Fitting a minibinder to a zinc ribbon protein

A surface that mixes greasy side chains with charges poses an awkward problem: a binder has to cover the first without stranding the second away from water. This site on a zinc ribbon domain-containing protein from Dubosiella newyorkensis was such a surface, with methionines, leucines and aromatic rings lying among acidic and basic residues.

Target sequence: MDALLESKEIRYCECCGMLLEYSIMSKTNEGEIDSRYCQWCFDNGSFVYQDFEQMLSFLISNMPREGMDEEESRKYYSDYLRNLPYWRNK

Starting binder, 87 residues: PSREEMIRILEEIIDELALIILNYLDEAEEIAEKALGVDAAPDAGSDAGRNQRPALMVENMGVAEEVRGYEPILATYRRMLRETRAQ

In silico complex, binder last:
Amino acid sequence: MDALLESKEIRYCECCGMLLEYSIMSKTNEGEIDSRYCQWCFDNGSFVYQDFEQMLSFLISNMPREGMDEEESRKYYSDYLRNLPYWRNK
Amino acid sequence: PSREEMIRILEEIIDELALIILNYLDEAEEIAEKALGVDAAPDAGSDAGRNQRPALMVENMGVAEEVRGYEPILATYRRMLRETRAQ
């Protein structure tokens, strides 16, 4: 099993952190595959989430964490996003 | 345990972790196939079609969280195995 796993390249969307599959990777304006982002974060030549607070609010609302209140979830997802390449530079 | 016994134990642990991660990667592939089906559907531009994209994104992100949790554990055991073999 380990050799099979090592043969796979695990890639995460640099904007939202979801697992990338070739079929859902975004495309550049020239139509080439952009392996940094998923189609849900970079769609039709533009980013869907314009600022950090918009993305953070989406995660808090749509991915509630068992045992965490909103403030705890906000801290968790804020740290999560700041460790992603896209948000680290913003 | 002898060096050879440690190697076998570490290999077994690594194989179990690899299988767990591979199963999550298979799950993410299934989610991607569902997302492609939603995007190709006749109502993909409608409110109903658009509402399914966030749910599938969230589903994948949950799987990604699991994989991210196992990756450092696997890396630790891989390092231990390399060090044990080098003794």

The binder met the target with two helices. Each round mutated the template, meaning the best design so far. All structures and binding effects described here came from computational prediction, not from measurement at the bench.

Round 1. Incorporating L22T and A32Y, both in the binder's first helix, was predicted to reduce affinity. L22 had nestled among target residues M1, L4, L5 and K8, whereas threonine only grazed M1 and L5. The tyrosine added packing and hydrogen bonds to the backbone of target L19 and L20, but the pair was not kept.

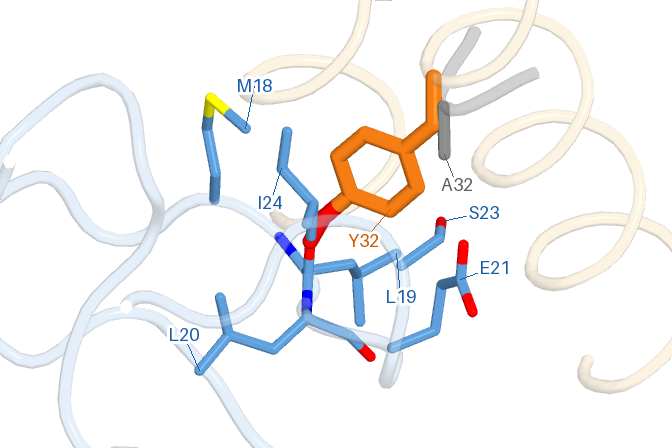
A32Y beside target M18, L19, L20, E21 and I24, with the old side chain in gray, the new one in orange and target residues in blue. Here and below, any dashes link polar atoms that lie close in one sampled model; the text goes by what most predictions agree on, which may be fewer bonds.

Round 2. Next came G62R and A64M in the second helix. Predicted affinity for the target: far worse. A64 had sat against target Y12, M18 and L19, while G62 just brushed target M63. Long side chains may have crowded these spots, although the variant could not be placed reliably enough to tell.

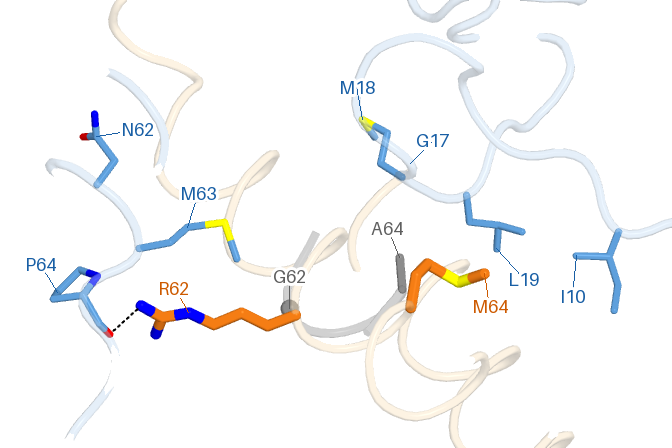
A64M and G62R with target M18, L19, N62 and M63.

Round 3. The I14T and R68H variant was expected to bind far less tightly than the template. I14 had touched target D2, and R68 had lain against target Y12 while hydrogen bonding to Y80 and the G17 backbone. Histidine probably lacked the reach for this, but the variant's position on the target was uncertain.

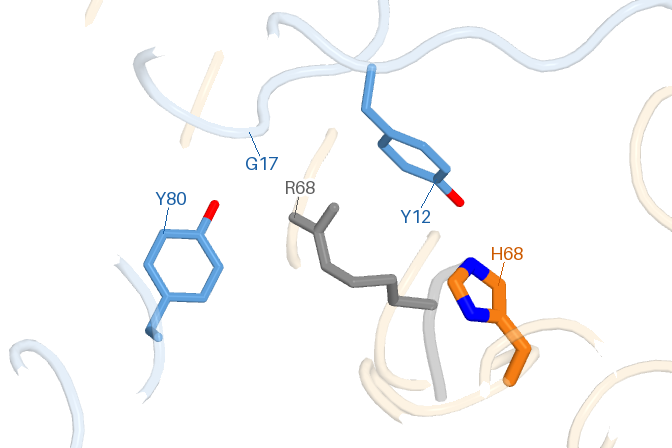
R68H, laid onto the template's pose, with target Y12, G17 and Y80.

Round 4. After M61E and A64M, the binder was predicted to hold the target far more loosely than the template did. M61 had occupied a hydrophobic patch formed by target C16, M18, L59, M63 and Y80. Burying a carboxylate is usually costly, but with A64M also present and no trustworthy complex, the cause remained open.

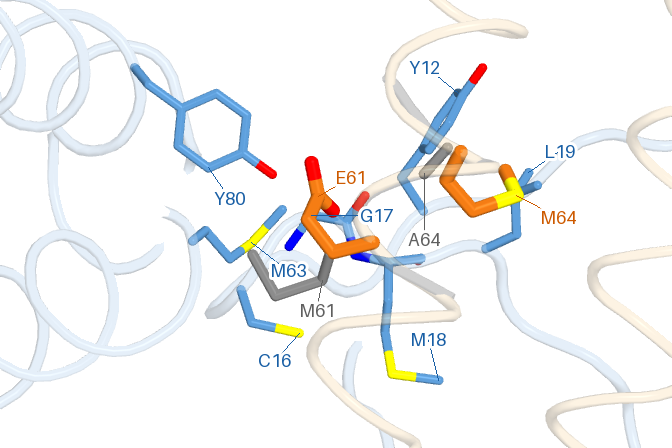
M61E and A64M, overlaid on the template's pose, with target Y12, C16, M18, M63 and Y80.

Round 5. When D15W and L25V were applied to the first helix, computed binding went down. Tryptophan gave up the aspartate's hydrogen bond to the backbone of target D2. The shorter valine touched target K8 and I10 but no longer reached L19. A new salt bridge from binder E29 to target K8 apparently did not compensate.

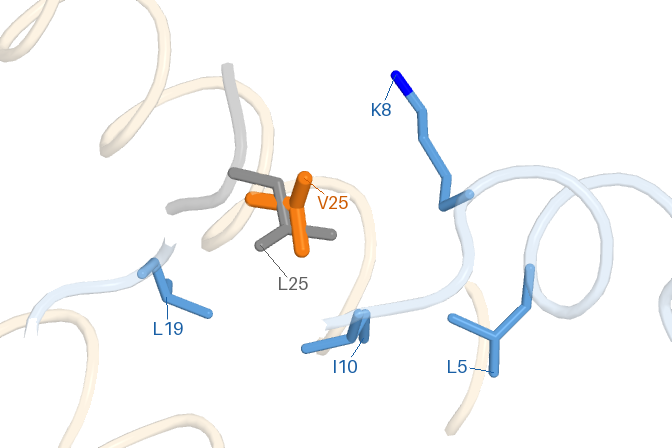
L25V with target L5, K8, I10 and L19.

Round 6. Incorporating L19A and E71L into the binder left predicted affinity about the same, so the template stayed. Alanine still touched target M1, suggesting that this contact needed little bulk. In the second helix, L71 traded the glutamate's hydrogen bond with target Y12 for nonpolar contact with target I10.

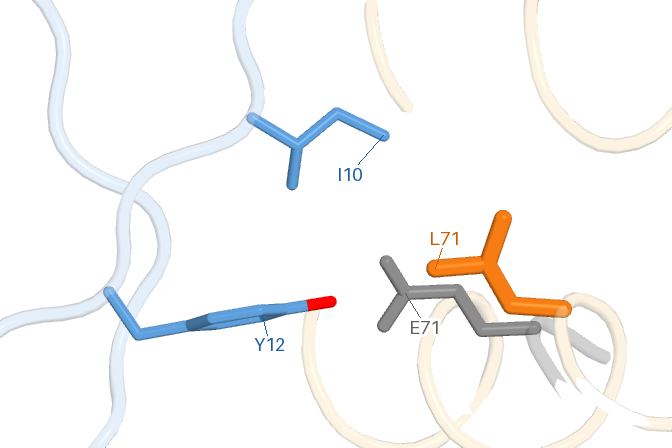
E71L with target I10 and Y12.

Round 7. The mutations were A32L and R68Q. Modelled affinity for the target: worse. Leucine extended position 32 to target M18 and W40. Glutamine stayed against target Y12 but lost the hydrogen bonds to G17 and Y80, and binder E65 lost its salt bridge with target R65. Those polar losses plausibly outweighed the extra packing.

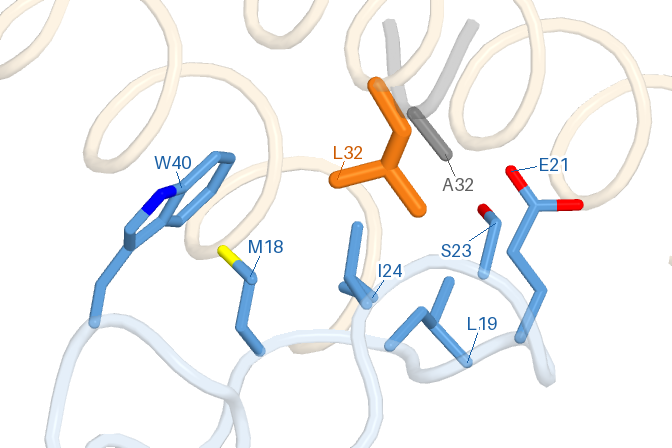
A32L with target M18, E21, I24 and W40.

Round 8. The P54N and V58T variant was expected to bind more tightly than the template, and it became the new template. N54 still rested on target F58, and T58 kept target M63 while leaving N62. Elsewhere, binder D39 gained packing and a hydrogen bond with target W40, and binder L36 reached target I24, although binder M57 lost some packing. Removing a proline from the second helix may have let the binder settle differently, but neither mutation was tried alone.

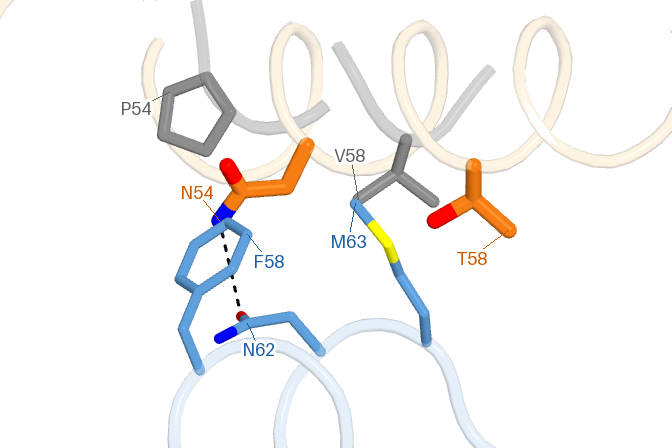
V58T and P54N with target F58, N62 and M63.

Round 9. After L19M and A32Y, the binder's predicted hold on the target was looser than the template's. Methionine touched target M1 as leucine had, and the tyrosine again bonded to the backbone of target L19 and L20. However, binder L36 and D39 lost their packing against target S23 and W40, respectively. The large ring may have made its contacts at its neighbors' expense.

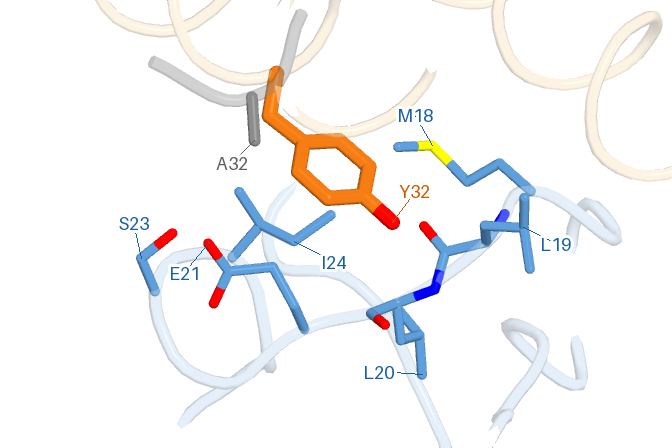
A32Y with target M18, L19, L20, S23 and I24.

Round 10. When A18K and N54D were applied, computed binding stayed roughly flat, and neither was kept. In the first helix, K18 formed salt bridges with target D2 and E6, but binder D15 now sat close to the similarly charged D2. D54 stayed against target F58. Salt bridges often yield little net benefit, because both partners must give up water.

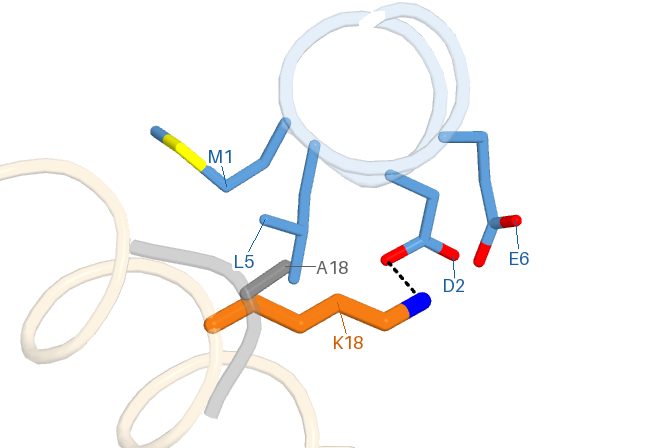
A18K with target M1, D2, L5 and E6.

Round 11. Incorporating M61I and V67I was predicted to leave affinity essentially unaltered, and the template stood. I61 touched target C16, M18 and M63 but fell short of L59 and Y80, while position 67 switched from target I10 to L19. Both mutations preserved the hydrophobic face of the second helix, which may explain the tolerance.

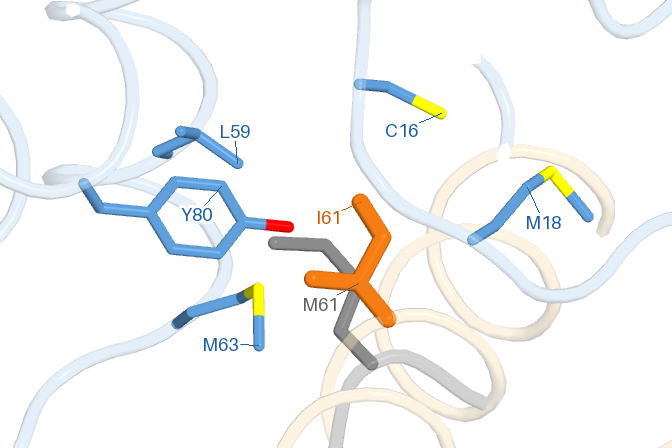
M61I with target C16, M18, L59, M63 and Y80.

Round 12. This round brought A35L and M61I. Predicted affinity for the target: improved, and both joined the template. In the first helix, A35 had touched only target W40, whereas leucine spanned W40 and M18. I61 met target M18 and M63, while binder T58 and E65 gained packing on target F58 and Y80, respectively. Fuller coverage of this greasy surface was a plausible reason, though the gain belonged to the pair.

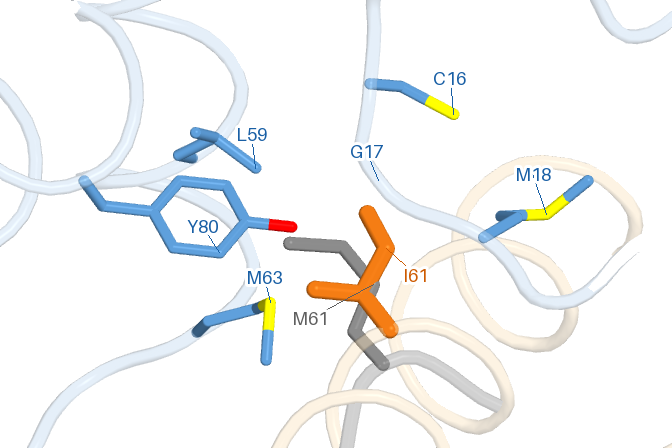
M61I with target C16, G17, M18, L59, M63 and Y80.

Round 13. The D39Y and E71L variant was expected to bind less tightly than the template. Y39 only skimmed target Q39 and W40, losing the aspartate's hydrogen bond, and L71 again left target Y12 for I10. Since E71L had been tolerated in round 6, suspicion fell on D39Y, although the template and partner mutation differed.

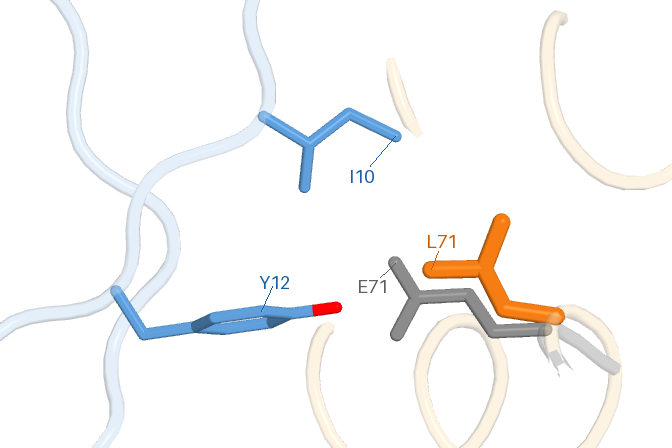
E71L beside target I10 and Y12.

Round 14. After L22H and I61P, the binder was predicted to hold on far more loosely than the template, and no dependable arrangement emerged. Histidine put a polar ring where leucine had met target M1, L4, L5 and K8. Proline replaced a contact with target M18 and M63 and, lacking a backbone amide hydrogen, may have disrupted the second helix.

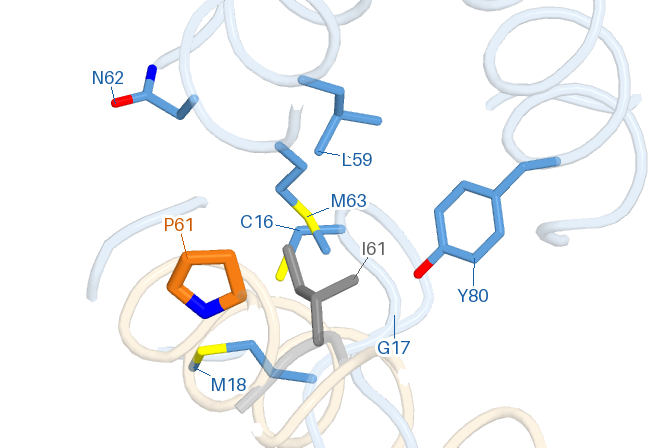
I61P, laid onto the template's pose, with target C16, M18, M63 and Y80.

Round 15. When A64L and E65R were applied, computed binding fell sharply. L64 reached target G17 and Y80 but left M18, and binder I61 lost target M63, as though the added bulk had shifted the helix. The new arginine kept a hydrogen bond to target Y76, but reversing the charge removed the salt bridge with the target's own R65.

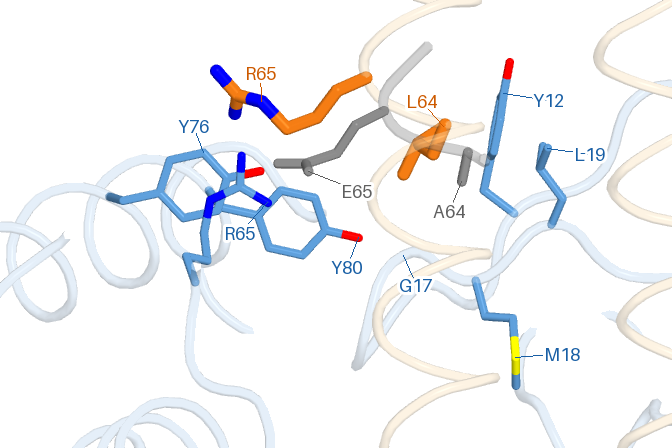
A64L and E65R with target Y12, M18, R65, Y76 and Y80.

Round 16. Incorporating R53K and A64M was predicted to reduce affinity. Lysine still leaned on target W40, and methionine touched the same target residues as alanine. In the first helix, however, L25, A32 and L36 lost contact with target L19, E21 and S23, respectively. Despite some new packing elsewhere, this fitted the idea that bulk at position 64 disturbed the binder's seating.

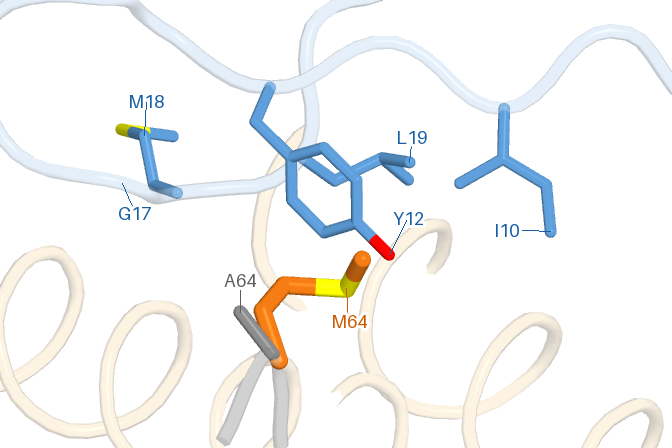
A64M with target I10, Y12, G17, M18 and L19.

Round 17. The mutations were D39E and I61V. Modelled affinity for the target: worse, so the template stayed. Glutamate kept the hydrogen bond to target W40 but no longer packed against it. Valine touched target Y80 in place of M18 and M63. Each side chain changed by only one carbon, suggesting that length mattered at one or both positions.

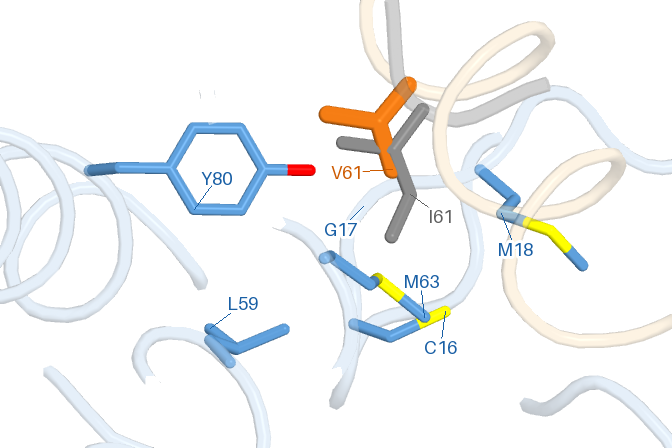
I61V with target M18, M63 and Y80.

The best design was the one from round 12, carrying A35L, P54N, V58T and M61I. It was predicted to bind far better than the starting design, and its interface was modelled with confidence.

Final sequence: PSREEMIRILEEIIDELALIILNYLDEAEEIAEKLLGVDAAPDAGSDAGRNQRNALMTENIGVAEEVRGYEPILATYRRMLRETRAQ

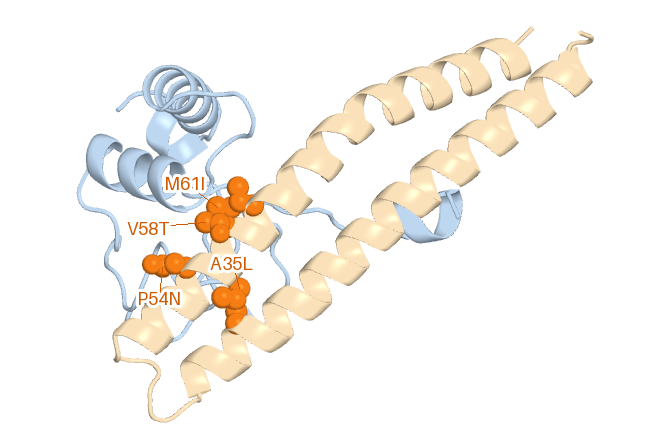
The whole final complex, with the target in pale blue, the binder in pale orange and the side chains changed from the start as orange spheres.

The predictions favored a hydrophobic center with carefully sized side chains. Binder L35, M57 and I61 covered target M18, W40 and M63, with isoleucine or methionine acceptable at position 61. Alanine appeared best suited to positions 32 and 64, and leucines at 22 and 25 covered target L5, I10 and their neighbors. Asparagine at 54 and threonine at 58, beside target F58, were favored as a pair.

Around that center, the predictions favored polar groups with the right reach: binder D39 to target W40, E65 to target R65 and Y76, R68 to the backbone of target G17, and D15 to the backbone of target D2. Because mutations came in pairs, lessons about single positions remained inferences. Within that limit, the things to avoid were bulk at binder positions 32 and 64, smaller or polar replacements for L22 and L25, a charge, proline or valine at 61, a reversed charge at 65, and a shorter side chain at 68.